# An antibody Fv against ribosomal protein uL23

The target is bacterial uL23, a protein of the large ribosomal subunit that sits near the exit of the peptide tunnel. The site is built mostly from beta strands, with loop and helix residues at its edges, and it mixes exposed hydrophobic side chains with arginines and lysines.

Target sequence: MESRKIILKPVVTEASMADMDDKRYTFDVDTRATKTQVKKAIEEIFDVKVVKVNILNVRGKLKRMGRYAGYTKKRRKAIVTLSSDSKEIKLFEE

Starting Fv: VH: QVELVQSGAEVKKPGESLKISCKGSGYDFTEYEIGWVRQAPGKGLEWMGEIEPYYGKAEYSPSFQGQVTISADKSISTAYLQWSSLKASDTAMYYCARYNIDYNSADYWGQGTLVTVSS VL: DIALTQPASVSGSPGQSITISCTGTSSDIDGYNFVSWYQQHPGKAPKLMIYEVSNRPSGVSNRFSGSKSGNTASLTISGLQAEDEADYYCSSFGKTIPLTVFGGGTKLTVL

Backbone model:
């Protein structure tokens, strides 16, 4: 399975930014992604060493969309922890 | 073999504090939110609120905001519901339930904890 | 926020089909697929029977089916059996706070 289909986008919030000090990075991932698939995909995309993956399944929020209200689509988030000797993932490239 | 096991029944007096527990097993506890549901005797189900256990972030239904505290200890796969000062109207059955976003539903439920508050 | 209205009770005889309705206060069900149905026997925890309007979890009999039309969701139980006697709750999400909201519940009696 292609890594770009598994890893959708980085998540940048106050919580996820605080986690980066400990080499933990948060991504939106495909809703069917497993921990093993996420680990392999992140290692491939970023050339890093992943030692742990935590999955979070979070509810959407209500949003107004024209004359219809709707929830944001459900998200699977993955928090990846890199080994201490791994290079960092740069989320703020110019 | 997903299982949610709750702490035992409680008999309390008004004004006492209480913390009841819900331990999850058979799955990665931090992957799913845990909700708390109240059912007063002879009454229907009420969703009280829920917790995302990785960060410990709780959300409350409006009727329960400020009335209870929902917390979790992910190191022991346990969620909690607590009152600082019980009222007689808190007498109810309390369930924990695992919320599955793929179903948009609570797919597994604990056995319930009966809380009785009487003078 | 939203309210889900269910009849207080319904009844049927063994072998018959019955339908339990769940109506939102406005467009709470129309336009969304968040309706679930739970079965609760006396003294027991609720059990998920239908999710996302019409899907059955593994292990739930195909005698249970769900549908919606406009702002009303329906649970249909065909081939009614004595063990179907229970309370049934629909649920959806609140508009103000996107958390679960239950209907008031329906007591099914099998005569």
């Amino acid at each position: 399975m292609e890594s770009r289909k598994i890893i959708l986008k980085p998540v940048v919030t106050e919580a996820s930014m605080a986690d980066m000090d400990d080499k933990r990075y948060t991504f939106d991932v495909d809703t069917r992604a497993t921990k093993t698939q996420v680990k392999k995909a992140i290692e491939e995309i970023f050339d890093v060493k992943v030692v742990k993956v935590n999955i979070l399944n979070v509810r959407g929020k209500l949003k107004r969309m024209g004359r219809y209200a709707g929830y944001t689509k459900k998200r699977r988030k993955a928090i990846v922890t890199l080994s201490s000797d791994s290079k960092e993932i740069k989320l703020f490239e110019e | 073999q997903v299982e949610l096991v709750q702490s035992g029944a409680e008999v309390k007096k008004p004004g006492e504090s209480l913390k009841i527990s819900c331990k999850g097993s058979g799955y990665d506890f931090t992957e799913y939110e845990i909700g708390w549901v109240r059912q007063a005797p002879g009454k229907g189900l009420e969703w009280m609120g829920e917790i995302e256990p990785y960060y410990g972030k709780a959300e409350y239904s409006p009727s329960f905001q400020g009335q209870v505290t929902i917390s979790a200890d992910k190191s022991i796969s346990t969620a909690y519901l607590q009152w600082s000062s019980l009222k007689a109207s808190d007498t109810a059955m309390y369930y924990c339930a695992r919320y599955n976003i793929d179903y948009n539903s609570a797919d597994y439920w604990g056995q319930g904890t009966l809380v009785t508050v009487s003078s | 926020d939203i309210a889900l209205t269910q009849p207080a009770s319904v009844s049927g005889s063994p072998g018959q089909s019955i339908t339990i309705s769940c109506t939102g206060t406005s467009s709470d069900i129309d336009g969304y697929n968040f309706v679930s149905w739970y079965q609760q026997h006396p003294g027991k925890a609720p059990k998920l029977m239908i999710y996302e309007v019409s899907n059955r979890p593994s292990g739930v009999s195909n005698r249970f089916s769900g549908s919606k039309s406009g702002n009303t969701a329906s649970l249909t139980i065909s081939g009614l059996q004595a063990e179907d006697e229970a309370d049934y709750y629909c649920s959806s999400f609140g508009k103000t706070i996107p958390l679960t909201v239950f209907g008031g519940g329906t007591k099914l009696t099998v005569l």

All structures here are predicted, and every effect on binding is computed from those models rather than measured. Numbering is sequential along each chain and follows no antibody scheme. Binder residues carry the prefix VH or VL, and residues without one belong to the target.

In the starting model, CDR-H1 lies along Ile55 and Asn57, CDR-H2 covers Leu56 and Ile79, and CDR-H3 reaches across to Lys74. Both chains meet at Arg59, and the VL loops gather around Tyr71.

## The CDR-L1 rim and the loops facing Ile79 and Lys74

Going by the prediction, VL D30G should come out level with the starting design. Neither the aspartate nor the glycine at this CDR-L1 position keeps a steady contact with the target, which probably explains the indifference. Elsewhere, VH Glu59 gains a salt bridge to Lys61 and VL Tyr32 comes off Ala69. The substitution is not kept.

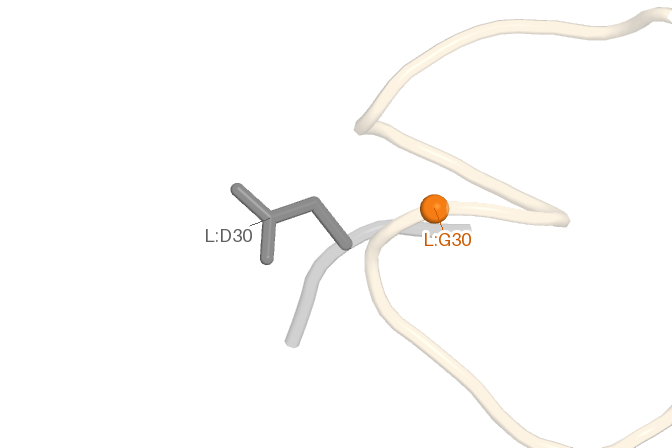
VL D30G is shown with the old side chain in gray and the new residue in orange; target residues, blue in the close-ups, are too distant to be drawn here. Throughout, dashed lines are the polar contacts of just the one model drawn; the description keeps to bonds found in a majority of the models.

Predicted binding with VH Y55A worsens sharply. In CDR-H2, VH Tyr55 hydrogen-bonds to the helix residue Asp19 and rests against Ile79 on a strand. With alanine, the complex cannot be placed reliably, so there are no new contacts to read. A methyl group presumably lacks the reach and surface to stand in for the ring, and the starting design remains the best so far.

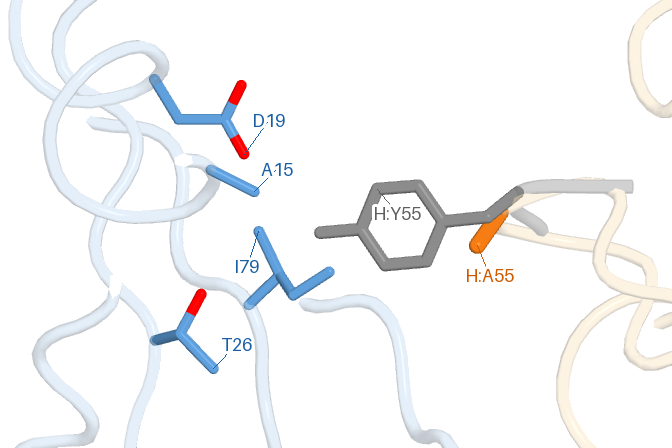
VH Y55A is shown with target Ala15, Asp19, Thr26 and Ile79.

The VH D102N mutant is modelled to engage the target about as strongly as the starting design. The CDR-H3 aspartate holds Lys74 through a salt bridge and a hydrogen bond from its own backbone, whereas the neutral asparagine only grazes it. Meanwhile VH Glu31 gains a hydrogen bond to Asn57 and a salt bridge to Arg76, which may offset the loss. The aspartate stays.

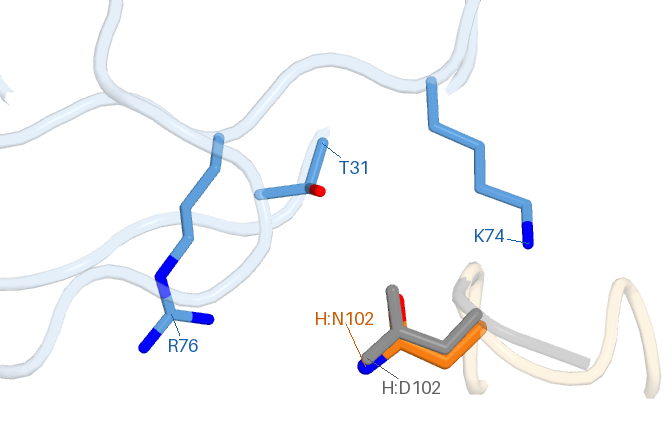
VH D102N is shown with target Thr31, Lys74 and Arg76.

## Arg59 and the strand leading to it

Relative to the starting design, VH E33Y + VL F93L is predicted to bind better, and the pair is carried forward. In CDR-H1, VH Glu33 gives up its salt bridge with Arg59, and the tyrosine instead lies against that arginine and hydrogen-bonds to its backbone. In CDR-L3, VL Leu93 only brushes Tyr71, where the phenylalanine sits snugly.

Nearby, VH Asp28 settles against Lys35, and VH Glu31 adds a main-chain hydrogen bond with Ile55 and a salt bridge to Arg76, while VL Thr100 loses its hydrogen bond to Arg59. Since Arg59 already has an acidic partner in VH Glu50, an aromatic face may serve it better than another carboxylate. The substitutions arrive together, though, so neither can claim the gain alone.

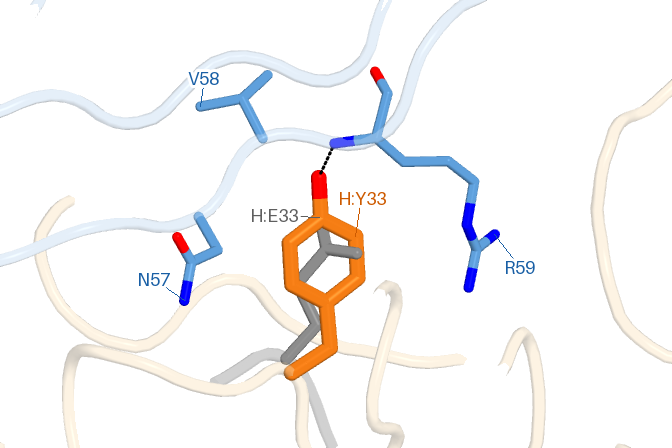
VH E33Y is shown with target Asn57, Val58 and Arg59.

The computed verdict on VH D28E + VH Y33S is reduced binding against the best design so far. VH Glu28 preserves the salt bridge to Lys35 but not the aspartate's packing, and VH Ser33 makes no lasting contact at all. VH Glu31 also loses its new links to the Ile55 backbone and Arg76. The missing ring is the likelier cause, although this mutant cannot separate the two, and both are dropped.

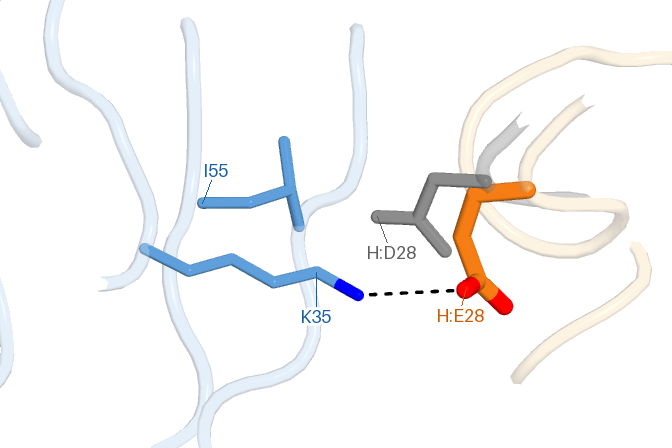
VH D28E is shown with target Lys35 and Ile55.

If VH E31M + VH Y54L is tested, it is expected to fall far behind the best design so far. VH Glu31 pairs with the strand backbone at Ile55 and Asn57 and forms a salt bridge with Arg76, while VH Tyr54 spreads over Asn54, Leu56 and Ile79. The mutant yields no trustworthy arrangement of the complex. Methionine removes a charge and leucine a broad, flat surface, and either loss could be responsible. Neither substitution is kept.

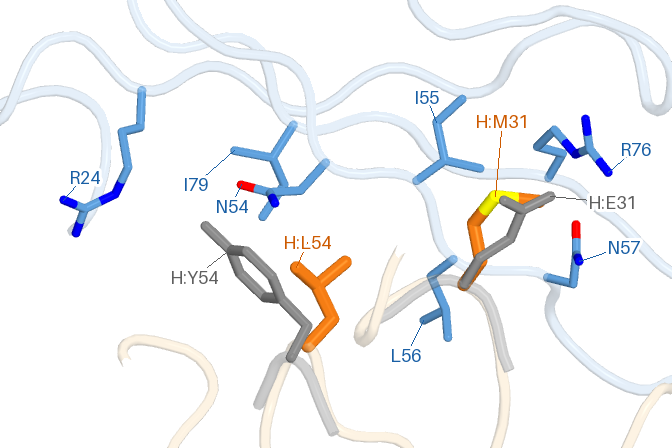
VH E31M + VH Y54L is shown with target Arg24, Asn54, Ile55, Leu56, Asn57, Arg76 and Ile79.

## Aromatic rings facing Tyr71, Arg59 and Leu56

Modelled binding with VL F34D improves, making this the best design so far. The CDR-L1 phenylalanine leans on Tyr71, whereas the aspartate has no consistent partner, and the only contact gained is VL Leu93 against Arg59. The contacts do not really explain the result. Removing the ring may let neighbouring side chains settle differently, but that is an inference.

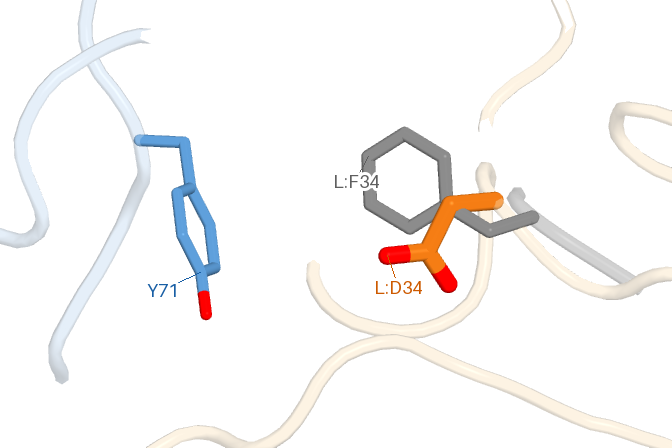
VL F34D is shown with target Tyr71.

The VH Y33L mutant is predicted to engage the target far less strongly than the best design so far. Leucine still lies against Arg59, but its side chain cannot hydrogen-bond to the backbone there. VH Glu31 also loses hydrogen bonds to Ile55 and Asn57, and VL Leu93 leaves Arg59. Taken with the glutamate and serine versions, this suggests that the position needs both a packing surface and a polar tip. The tyrosine is retained.

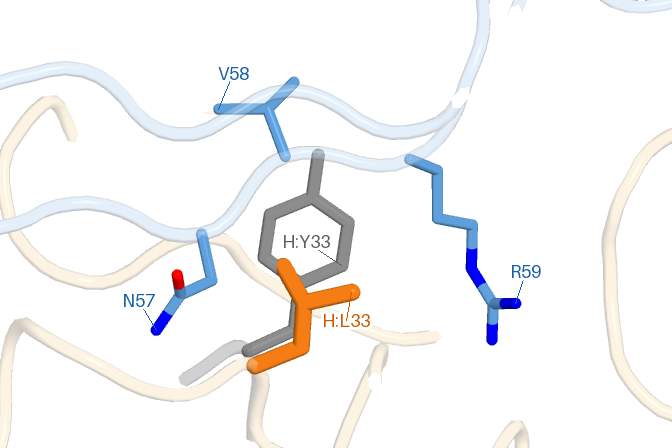
VH Y33L is shown with target Asn57, Val58 and Arg59.

Relative to the best design so far, VH Y55A + VL K95S is expected to bind far worse, and it is set aside. At this stage VH Tyr55 covers Ala15, Leu56 and Ile79 and hydrogen-bonds to Asp19, while VL Lys95 in CDR-L3 merely skims Leu62 and Ala69. The mutant again has no dependable binding geometry. VH Y55A does the same on its own in the starting design, so it is probably enough to account for this result.

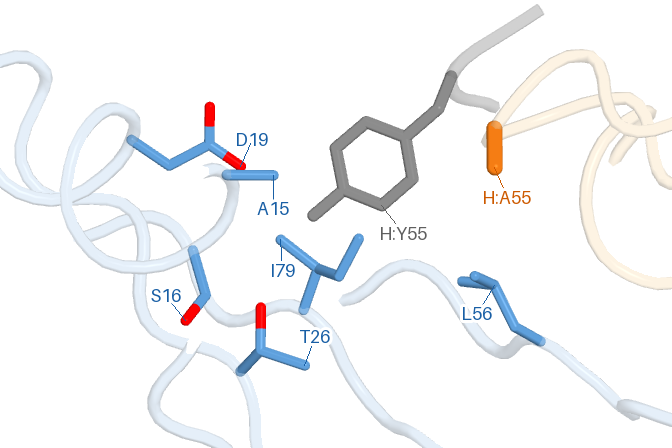
VH Y55A is shown with target Ala15, Ser16, Asp19, Thr26, Leu56 and Ile79.

## CDR-H3 and the neighbouring VL loops

For VH I101L the computed verdict is improved binding, and the leucine is carried forward. Both isomers sit in CDR-H3 against Asn57, Val58, Arg59 and Lys74. What changes is CDR-H1, where VH Thr30 gains a hydrogen bond to the Ile55 backbone, while VH Glu31 gives up its main-chain pairing with Ile55 and Asn57 and a further hydrogen bond to Asn57. Leucine branches one carbon farther from the backbone and may fit this surface more comfortably, though the contacts alone do not show why it is preferred.

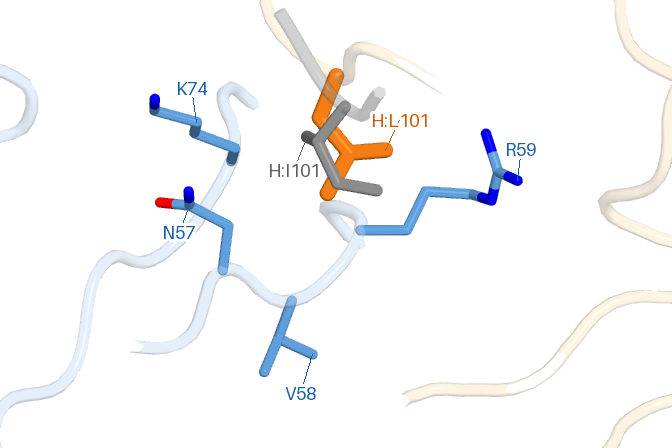
VH I101L is shown with target Asn57, Val58, Arg59 and Lys74.

By the same modelling, VL D34L + VL K95N should finish about even with the best design so far, and it is not adopted. VL Leu34 restores packing against Tyr71, and VL Asn95 keeps the hydrogen bond that the lysine now makes to Arg64 through its own backbone. VH Tyr99 gains a hydrogen bond to Arg59, while VL Asp30 loses contact with Tyr68. Unless the substitutions offset each other, the earlier gain at VL position 34 may owe more to removing phenylalanine than to adding a charge.

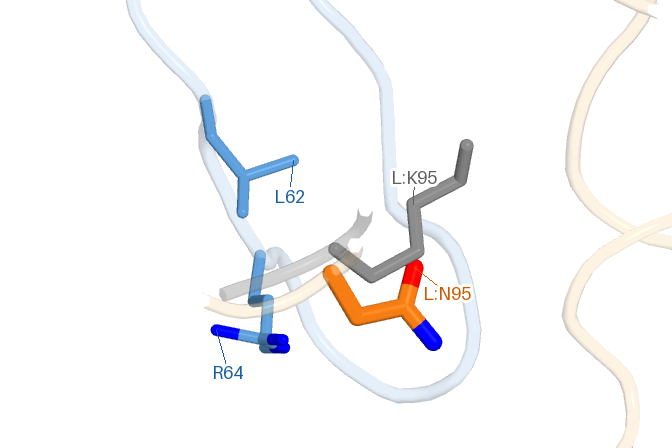
VL K95N is shown with target Leu62 and Arg64.

Predicted binding with VL L93D worsens greatly. The leucine, which by now rests against Tyr71, gives way to an aspartate that forms a salt bridge with Arg59. VL Gly94 loses its backbone hydrogen bond to Tyr71, VL Asp30 leaves Tyr68, and VH Thr30 releases Ile55.

New contacts do appear, from the VL Thr96 backbone to Tyr71, VH Tyr33 to Val58 and VH Tyr55 to Ile79, but they do not compensate. Stripping water from a carboxylate here plausibly costs more than the salt bridge returns. The leucine stays.

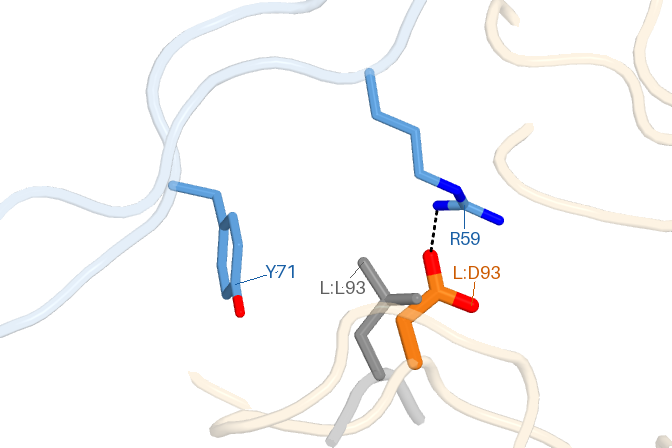
VL L93D is shown with target Arg59 and Tyr71.

The VH L101G + VL K95S mutant is modelled to hold the target far more weakly than the best design so far, and it is discarded. Glycine leaves only glancing contacts with Asn57 and Lys74, and VL Ser95 trades the backbone bond to Arg64 for a light touch on Leu62.

The whole Fv shifts. VH Glu31 swaps Arg76 for Lys35 and regains main-chain pairing with Asn57, while VH Thr30 and VH Tyr33 lose their hydrogen bonds to the target backbone. The space vacated by leucine is the likely trigger, although the serine's share is not isolated.

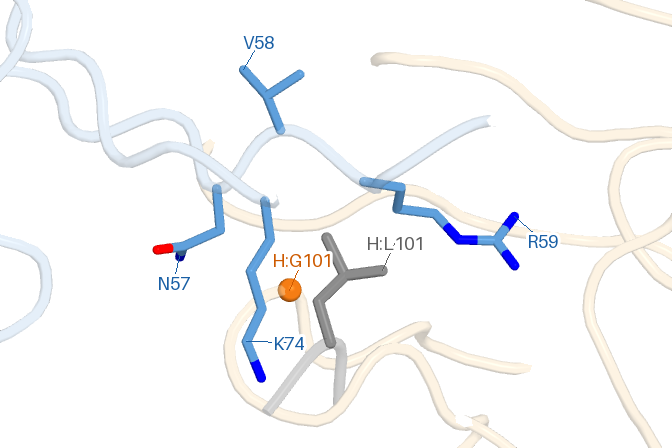
VH L101G is shown with target Asn57, Val58, Arg59 and Lys74.

Compared with the best design so far, VH Y99R is predicted to bind worse. The CDR-H3 tyrosine lies against Arg59, and its replacement puts a positive charge beside another. VH Glu59 picks up a salt bridge to Arg59, and VL Pro98 exchanges its backbone hydrogen bond to that arginine for packing. Repulsion and the loss of the ring probably both contribute, and the tyrosine is kept.

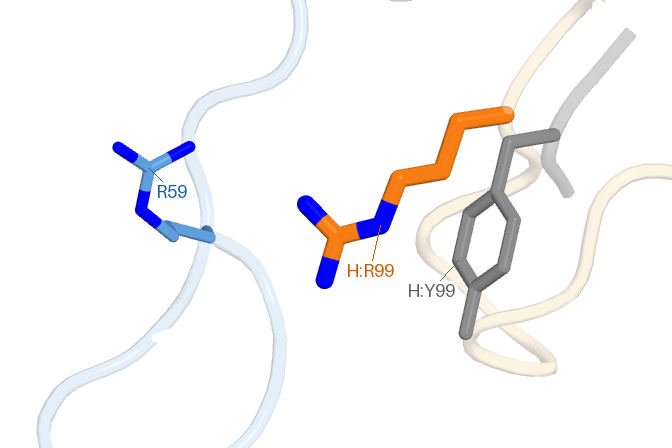
VH Y99R is shown with target Arg59.

## Acidic residues in CDR-H1 and CDR-L1

The predicted verdict on VH E31D is greatly reduced binding. The glutamate lies against Ile55, hydrogen-bonds to Asn57 through its backbone and reaches Arg76. Aspartate, one methylene shorter, pairs with Lys35 instead and bonds to the Ile55 backbone, which VH Thr30 abandons for Asn54. VH Tyr33 loses its hold on Arg59 entirely, and gains by VH Tyr55 on Ile79 and VH Leu101 on Lys74 do not make up the difference. Side-chain length seems to set how CDR-H1 lines up on the strand, and the glutamate remains.

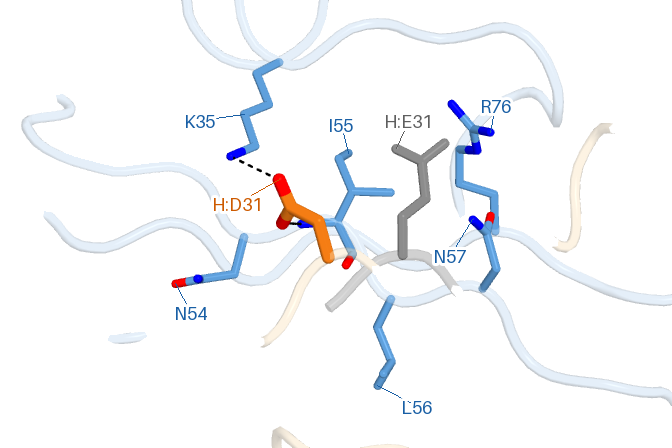
VH E31D is shown with target Lys35, Asn54, Ile55, Leu56, Asn57 and Arg76.

If VL D30L is tested, it is expected to come out level with the best design so far. Aspartate and leucine both rest against Tyr68, and no other contact changes. Together with the earlier glycine, this points to a tolerant position at the rim. The substitution is not carried forward.

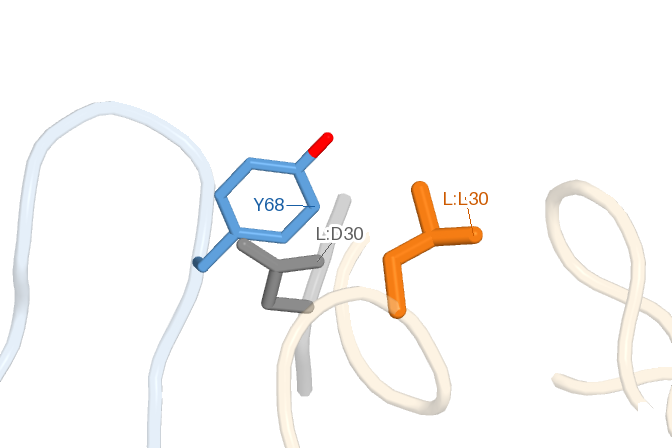
VL D30L is shown with target Tyr68.

## The interface as a whole

The best design overall is VH E33Y + VH I101L + VL F34D + VL F93L. It is predicted to bind far better than the starting Fv, and its interface is modelled with confidence.

Final Fv: VH: QVELVQSGAEVKKPGESLKISCKGSGYDFTEYYIGWVRQAPGKGLEWMGEIEPYYGKAEYSPSFQGQVTISADKSISTAYLQWSSLKASDTAMYYCARYNLDYNSADYWGQGTLVTVSS VL: DIALTQPASVSGSPGQSITISCTGTSSDIDGYNDVSWYQQHPGKAPKLMIYEVSNRPSGVSNRFSGSKSGNTASLTISGLQAEDEADYYCSSLGKTIPLTVFGGGTKLTVL

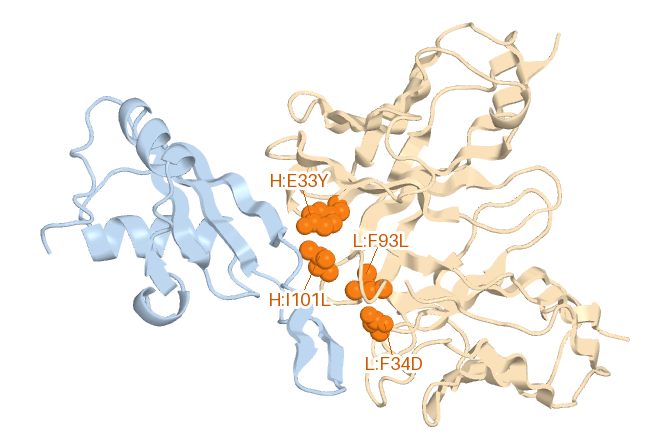
The whole final complex is shown with the target in pale blue, the binder in pale orange and the side chains that differ from the start as orange spheres.

The predictions favor a binder that surrounds Arg59 with packing surfaces. That means tyrosines at VH 33 and VH 99, the former also bonding to the target backbone, and a leucine at VH 101 spanning Asn57 to Arg59 and Lys74, with VH Glu50 supplying the countercharge. Along the strand, they favor a glutamate at VH 31, long enough to reach Arg76, and a tyrosine at VH 55 over the patch around Leu56. VH Tyr54 probably belongs with these, though it is only changed in a pair.

On the VL side, the models prefer a nonpolar residue such as leucine at VL 93 against Tyr71, and something smaller than phenylalanine at VL 34. There appears to be freedom at VL 30, and room for asparagine at VH 102 and VL 95. They disfavor cutting the central side chains down to glycine, alanine or serine, replacing VH Tyr33 with leucine, shortening VH Glu31, or placing a positive charge beside Arg59. They also disfavor an acid at VL 93, even though it offers this basic site another salt bridge.